# Tuning a minibinder for an anti-sigma factor

The target is an anti-sigma factor from an Actinomycetes bacterium.

Target sequence: MSLAPLIELRVPVDPAAVAIVRTSVASLAARLDFTLDRLEDLRLATNEACALLLGLSNEPGPTLTAVVDSPIPGTLRVDLFRIGTSAALPDRDSFGWTVLHALVDSVAVADSDGEVHLVLTATSGMGHS

Starting binder sequence: MSKKELKEDFEENMDEFRERSLEYIFEDDGLSPDERRRMIKKIAKLSEVIRDAFEKKLEEMED

In silico complex, binder last:
Amino acid sequence: MSLAPLIELRVPVDPAAVAIVRTSVASLAARLDFTLDRLEDLRLATNEACALLLGLSNEPGPTLTAVVDSPIPGTLRVDLFRIGTSAALPDRDSFGWTVLHALVDSVAVADSDGEVHLVLTATSGMGHS
Amino acid sequence: MSKKELKEDFEENMDEFRERSLEYIFEDDGLSPDERRRMIKKIAKLSEVIRDAFEKKLEEMED
Repeated sequence: MSLAPLIELRVPVDPAAVAIVRTSVASLAARLDFTLDRLEDLRLATNEACALLLGLSNEPGPTLTAVVDSPIPGTLRVDLFRIGTSAALPDRDSFGWTVLHALVDSVAVADSDGEVHLVLTATSGMGHS
Repeated sequence: MSKKELKEDFEENMDEFRERSLEYIFEDDGLSPDERRRMIKKIAKLSEVIRDAFEKKLEEMED
């Protein structure tokens, strides 16, 4: 079963730390036999999702959290959030939002316990060719 | 300009560039869905590179 995360990262909101998040997601995708194009798609989508979270207008806390798991074989789910983002929602007309929907299989926005989550789901090689 | 003001100005200009690029991509009826996706991907990748370079430079500045 899936169920424990493959990785859980909490990083400060700065460029070097955000790069660690997207690199870690790419490494996990490689281990799940993502094609190079699908891996790059998820890496770029992760980067855009982080940028959307950093651009929220409230004054959120100083860290970004990424929880990555594989809910079914061949699928990665990347759950990204910042503490203190309550009630702020990403601009659904933005380029970043368009990138997410263009590059991954699904995008969800959830508000849990005063935190806004961007949850990306990508498959290793089915569906977007 | 302060580092905060520079960052705000950079992000505003980046948003404008990306939104205008998106308009061109979707206004071209001759693009297939795959071609459109590839162009969106290229813009996203360019944005990442430019933002990474800007943030590195900003980090070096005194405020």

All structures and binding effects described here come from computation, and none has been measured.

## The binder's loop and the helices on either side

What does D29->G do in the binder's loop, where the aspartate has no lasting contact with the target?

The variant ranks higher and becomes the incumbent, the design that subsequent trials modify and are compared with. Glycine makes no contact either, so the interface offers no explanation. Its flexible backbone may suit the turn between the helices.

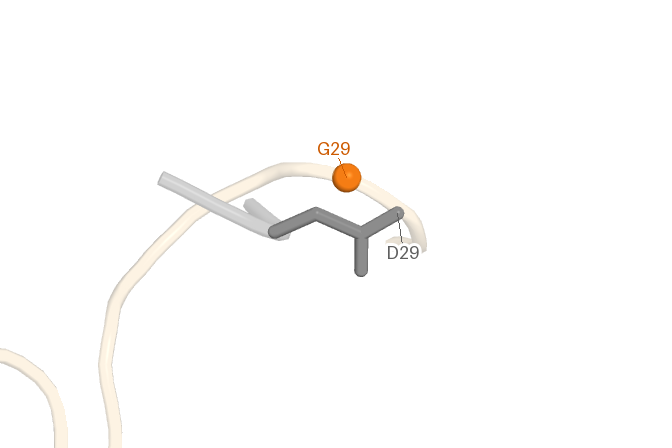
D29->G has no target residue near enough to draw; in the close-ups, old side chains are gray, new ones orange and target residues blue. Each close-up shows one of several predicted models, with close polar atoms joined by dashes; the text follows the consensus of the predictions, so the two can differ.

How does K41->R + E48->L fare in helix 2? Binder K41 forms salt bridges with target D37 and D41, hydrogen-bonds to the D37 backbone and lies against E40, L44 and L103. Binder E48 pairs with target R22 and R43 and touches N47.

The design is predicted to bind far more weakly and is dropped. Arginine keeps the D41 bridge but loses E40 and L103, while leucine reaches only R22. Both sites give up contacts with little in return, so either could be responsible.

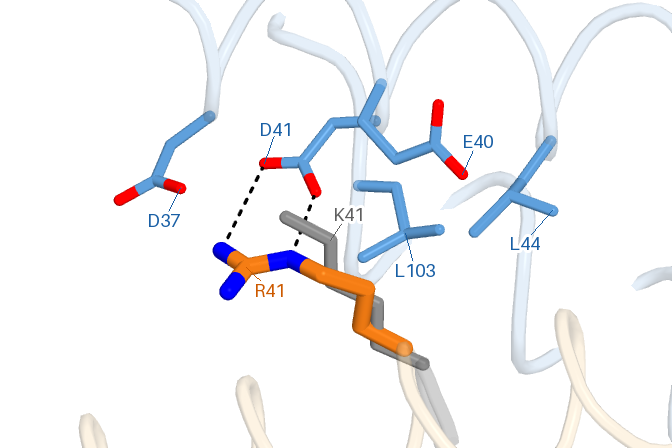
K41->R is shown with target D37, E40, D41, L44 and L103.

What follows from K7->R + R18->Q in helix 1? Binder K7 has no stable contact, while R18 forms a salt bridge with target E48 and rests on F95.

This variant is expected to be a stronger binder, and both mutations join the incumbent. R7 grazes target P15, and Q18 keeps the F95 contact without the salt bridge. That bridge appears dispensable, but the contacts do not account for the gain.

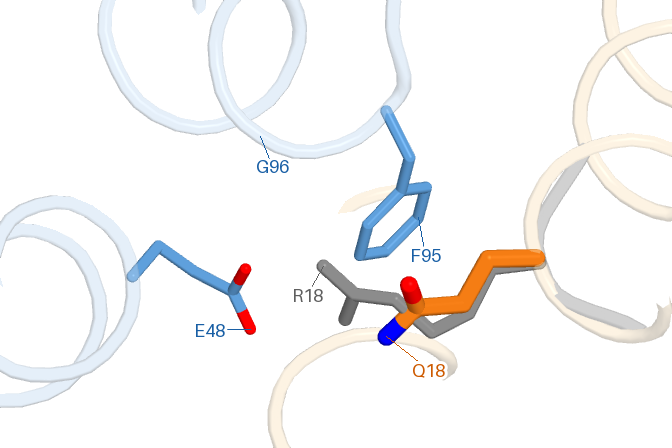
R18->Q is shown with target E48, F95 and G96.

What about Q18->T + I40->F, where binder Q18 touches target F95, and I40 in helix 2 sits against target T98, V99 and A102?

The variant ranks far lower, and its position on the target cannot be modelled reliably. Phenylalanine may be too bulky for this patch, or threonine too short to cover F95. The trial cannot separate the two.

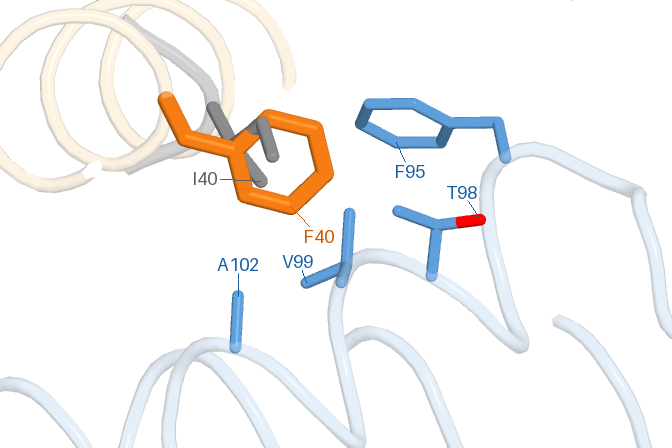
I40->F is shown with target F95, T98, V99 and A102.

How does the binder respond to K41->D + E48->K? Its K41 pairs with target E40 and D41, and its E48 with target R22 and R43.

Predicted binding is much weaker, and no trustworthy arrangement of the complex emerges. Each reversal would place a charge among others of the same sign, making repulsion the likely cause.

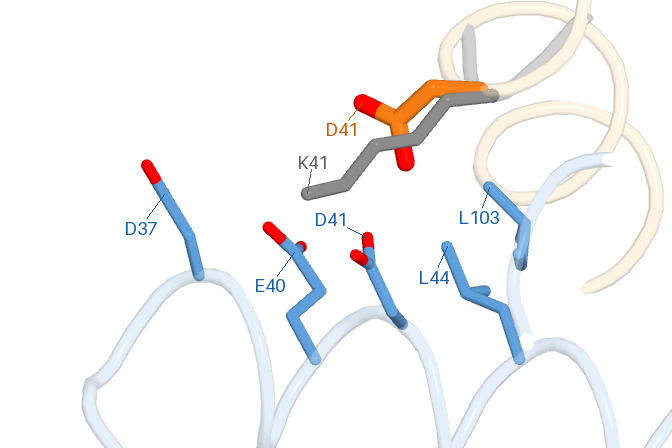
K41->D, overlaid on the earlier design's pose, is shown with target D37, E40, D41, L44 and L103.

Where does E19->Q + R51->I rank? Binder E19 in helix 1 only brushes target S94 and F95, and R51 in helix 2 brushes target A51.

It ranks lower than the incumbent. Q19 gains a hydrogen bond to the backbone of target D93, and I51 makes no lasting contact. Meanwhile, binder E48 loses target R22 and N47, which may outweigh the new bond.

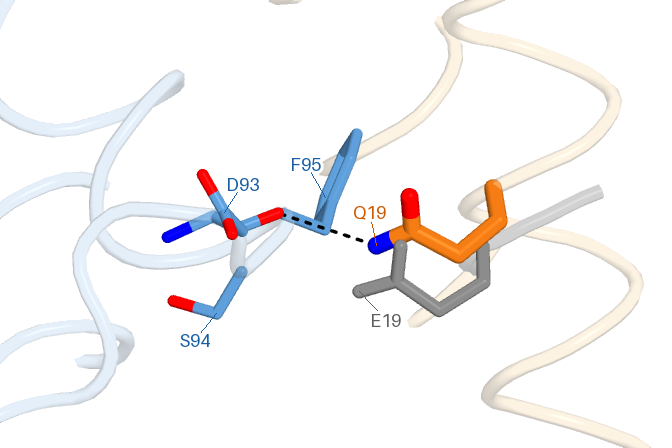
E19->Q is shown with target D93, S94 and F95.

## The middle of helix 2 and nearby contacts

What happens with A44->L, at a binder alanine whose methyl group rests on target F95 and V99?

The design is expected to be a much weaker binder, and it has no reliably modelled placement. Leucine matches the hydrophobic surroundings, but probably needs more room than the two surfaces leave.

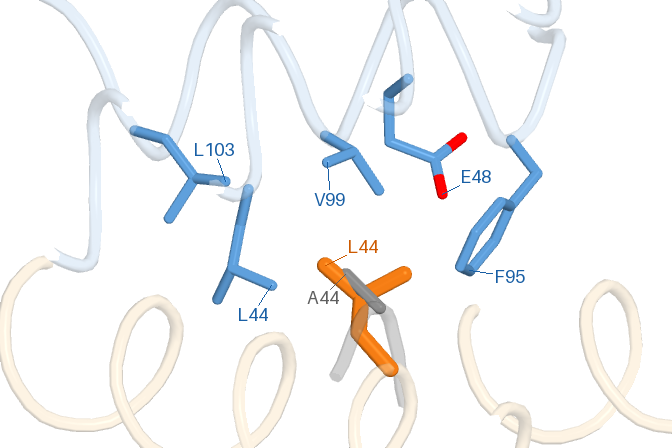
Binder A44->L is shown with target L44, E48, F95, V99 and L103.

And what happens with A44->G, which removes that same methyl group?

This also ranks far lower. Glycine only skims target L44, E48 and F95, and binder K41 loses its bridge to target E40. Removing the methyl probably leaves a gap, and glycine also tends to destabilize helices.

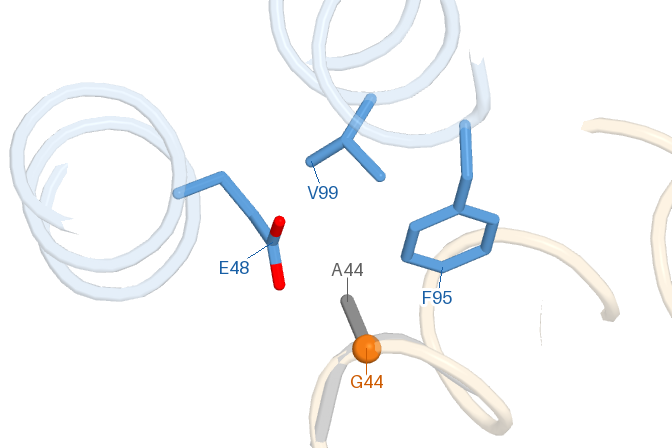
A44->G is shown with target E48, F95 and V99.

How does K45->I + E55->Q compare? In helix 2, binder K45 pairs with target E40 and lies against L44, while E55 rests on target P15.

It is predicted to bind more weakly. Isoleucine keeps the L44 contact but cannot form the salt bridge, and Q55 only grazes target P15 and A16. Binder A44 also loses target F95. The missing charge pair is a plausible cause, though it is not tested alone.

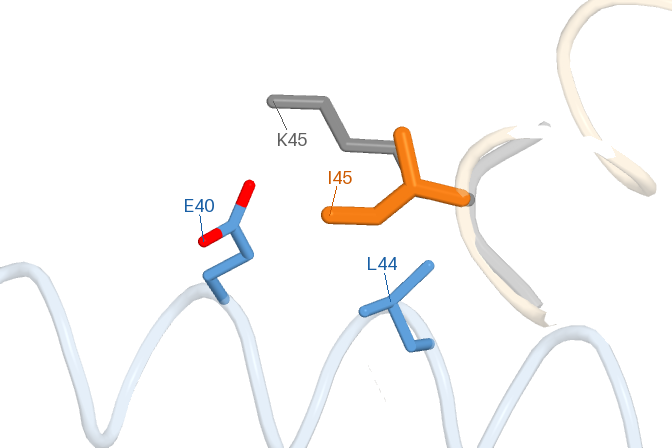
K45->I is shown with target E40 and L44.

## Charged positions along the two helices

What is the effect of E19->R, a charge reversal at a binder residue that lightly touches target S94 and F95?

The ranking is essentially unchanged, so the incumbent stays. Arginine finds no stable partner, suggesting that this peripheral position contributes little through its charge.

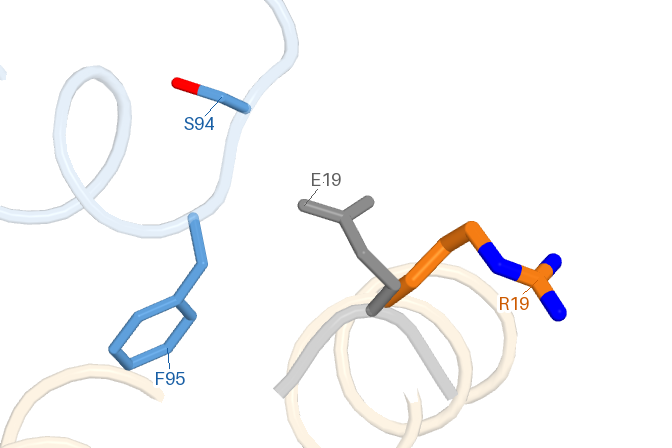
E19->R is shown with target S94 and F95.

What comes of R7->V + K45->V, given that binder R7 grazes target P15 and K45 contacts target E40 and L44?

A much weaker binder is expected. V7 loses contact, and V45 keeps only L44. Binder K41 also loses its bridge to target E40, and binder E48 its bridge to R22. Besides lacking charge, valine is a poor helix former, which may contribute to these wider losses.

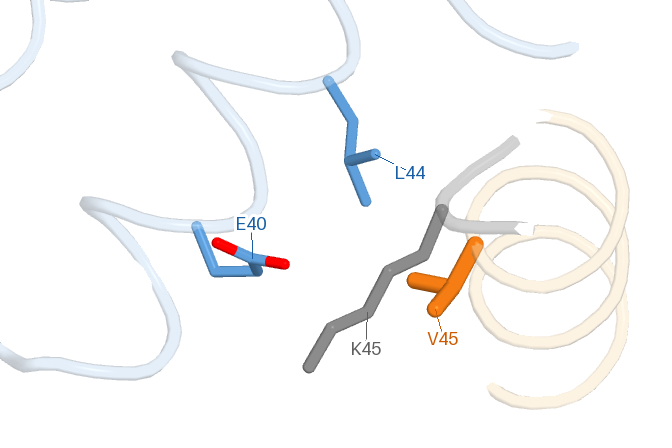
K45->V is shown with target E40 and L44.

How does K41->R + E48->M perform? Binder K41 spans target D37, E40, D41, L44 and L103, while binder E48 meets target R22, R43 and N47.

It ranks about level with the incumbent and is not kept. R41 retains only the D41 bridge. M48 forms no salt bridges but lies against target R22, R43, L44 and N47. This broad packing may make up for the lost charge in a way that leucine's did not, although that earlier trial had a different parent design.

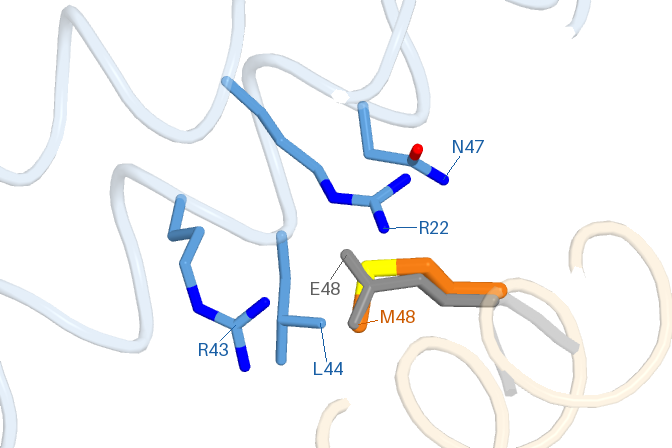
E48->M is shown with target R22, R43, L44 and N47.

What does K45->E + E48->G do, when binder K45 pairs with target E40 and binder E48 with target R22 and R43?

The variant is predicted to bind far more weakly. E45 still touches target L44 but now carries the same charge as nearby E40, and G48 has no lasting contact. An unfavorable charge and a vacated site could both contribute.

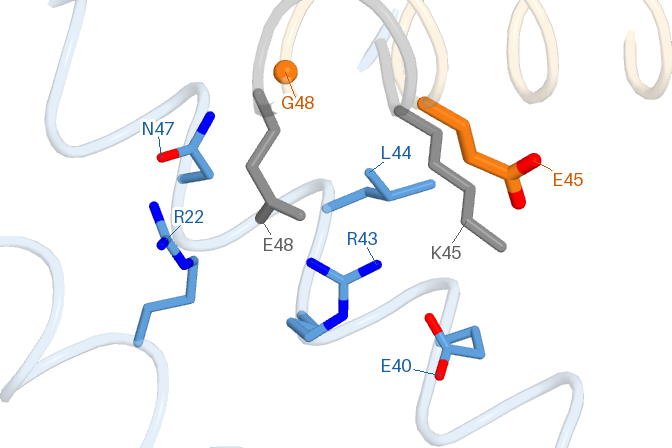
E48->G and K45->E are shown with target R22, E40, R43, L44 and N47.

What is the result of R36->K + R51->S in helix 2, where binder R36 has no stable contact and R51 just reaches target A51?

Predicted binding is about the same, and the incumbent remains. Neither new residue holds a contact, and binder A44 loses its touch on target F95. Both mutated positions seem marginal to the interface.

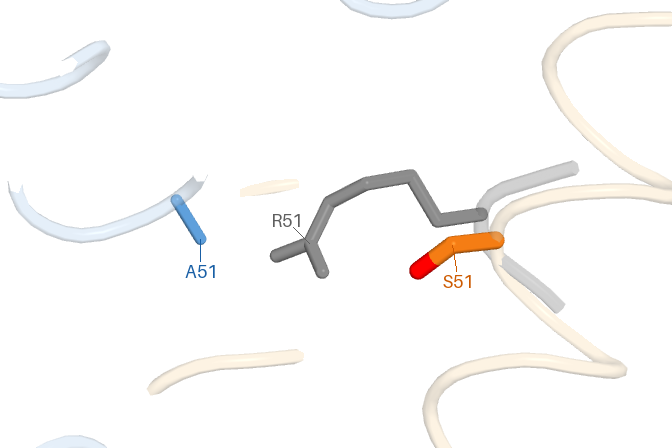
R51->S is shown with target A51.

What happens when E48->R alone replaces the binder glutamate that pairs with target R22 and R43 and touches N47?

The design ranks far lower. The new arginine only brushes target N47, and binder K41 loses target E40. Repulsion from the two target arginines probably keeps the side chain from settling between them.

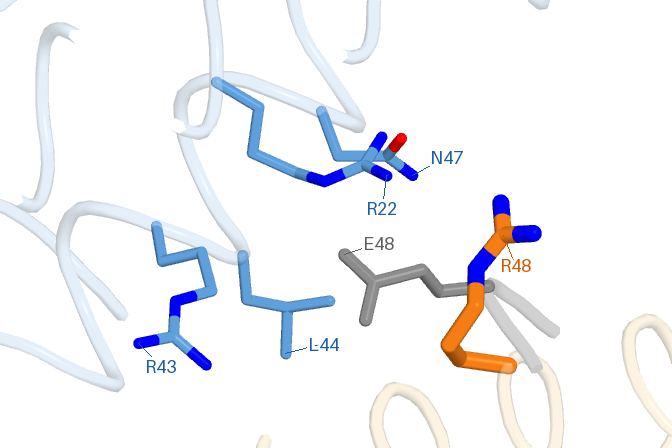
Binder E48->R is shown with target R22, R43, L44 and N47.

## The F95 patch and the far stretch of helix 2

How does A44->V fare in place of the binder alanine that contacts target F95 and V99?

It is expected to be a far weaker binder. Valine keeps both contacts and adds target L44, but binder I40 loses target T98 and binder E48 loses R22. The branched side chain probably shifts the helix, so a local gain in contact disturbs the fit elsewhere.

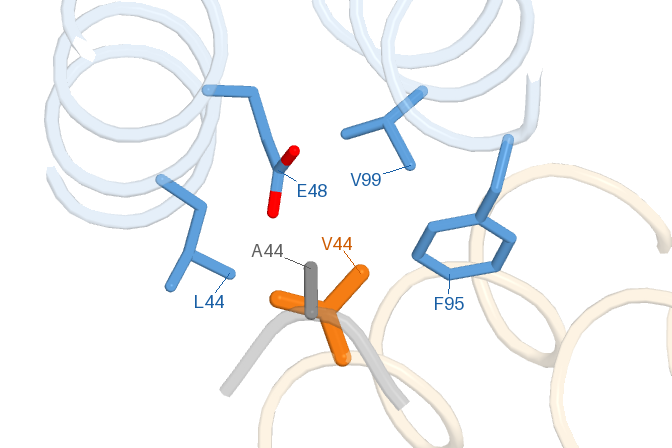
A44->V is shown with target L44, E48, F95 and V99.

What about R7->H + L22->A in helix 1, where binder R7 skims target P15 and L22 lies against target F95 and T98?

The pair ranks far lower. H7 sits more firmly on P15, but A22 hardly reaches F95 and loses T98, and binder A44 also loses F95. Reduced hydrophobic cover around F95 is the likelier cause, although neither mutation is tested separately.

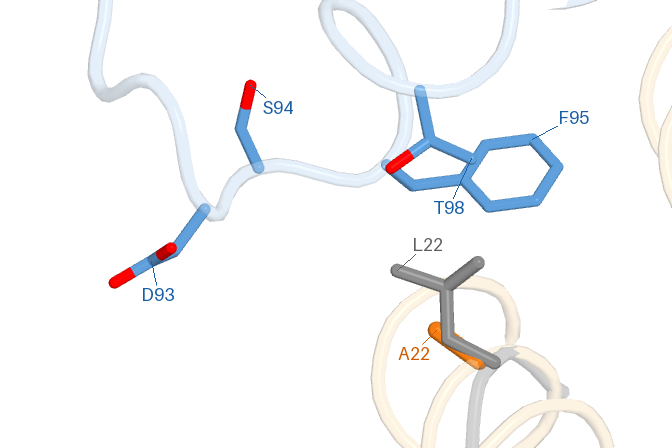
L22->A is shown with target D93, S94, F95 and T98.

How does E48->M + V49->Q compare? Binder E48 pairs with target R22 and R43 and touches N47, while its neighbor V49 has no stable contact.

The variant is predicted to bind more tightly and becomes the incumbent. M48 again lies against target R22, R43, L44 and N47. Q49 makes no contact, and binder K41 loses its bridge to target E40. Flexible methionine may fit along the nonpolar stems of the arginines, and glutamine may favor the helix more than valine does. Neither mutation can take sole credit.

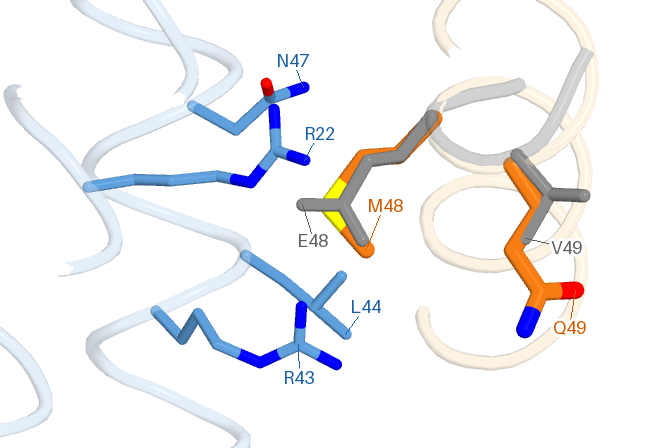
E48->M and V49->Q are shown with target R22, R43, L44 and N47.

What follows from D34->E + E55->N at opposite ends of helix 2, where binder D34 has no lasting contact and E55 rests on target P15?

The ranking barely moves, and the incumbent stays. E34 finds no partner, and N55 only grazes P15, suggesting that close contact there matters little.

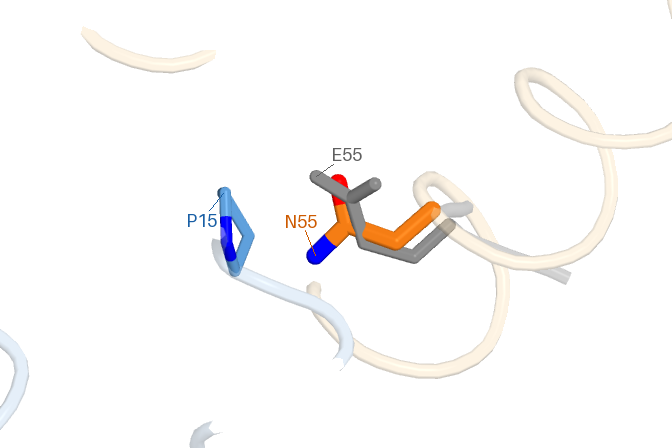
E55->N is shown with target P15.

## What this target wants from a binder

The best design carries K7->R + R18->Q + D29->G + E48->M + V49->Q. It ranks far higher than the starting binder, and its interface is predicted with confidence.

Final binder sequence: MSKKELREDFEENMDEFQERSLEYIFEDGGLSPDERRRMIKKIAKLSMQIRDAFEKKLEEMED

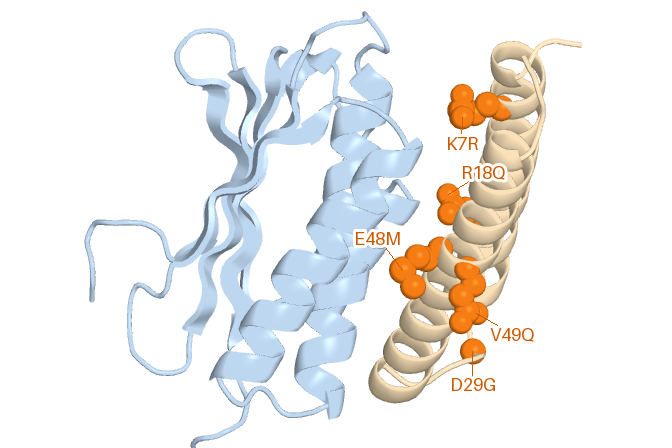
The whole final complex is shown with the target pale blue, the binder pale orange and the side chains that differ from the start as orange spheres.

The predictions favor closely fitted cover over target F95, T98, V99 and A102, supplied by binder Q18, L22, F26, I40, I43 and A44. Alanine is the clear preference at 44, where glycine, valine and leucine all rank far lower. Paired trials also argue, less directly, against shrinking L22 or enlarging I40.

Opposite target D37, E40 and D41, the predictions favor long, positive side chains at binder positions 41 and 45, whose stems also lie against target L44. Every variant that removes either charge ranks lower, though each carries a second mutation. Binder R37 and D52 add salt bridges to target D41 and R22, respectively, but like F26 and I43 they are never varied.

At binder position 48, the predictions favor methionine for broad packing or glutamate for pairing with target R22 and R43. They argue against a positive charge there and, from paired trials, against glycine or leucine. Peripheral binder positions such as 19, 34 and 36 appear more tolerant, though even changes away from the interface can shift the ranking, as D29->G shows.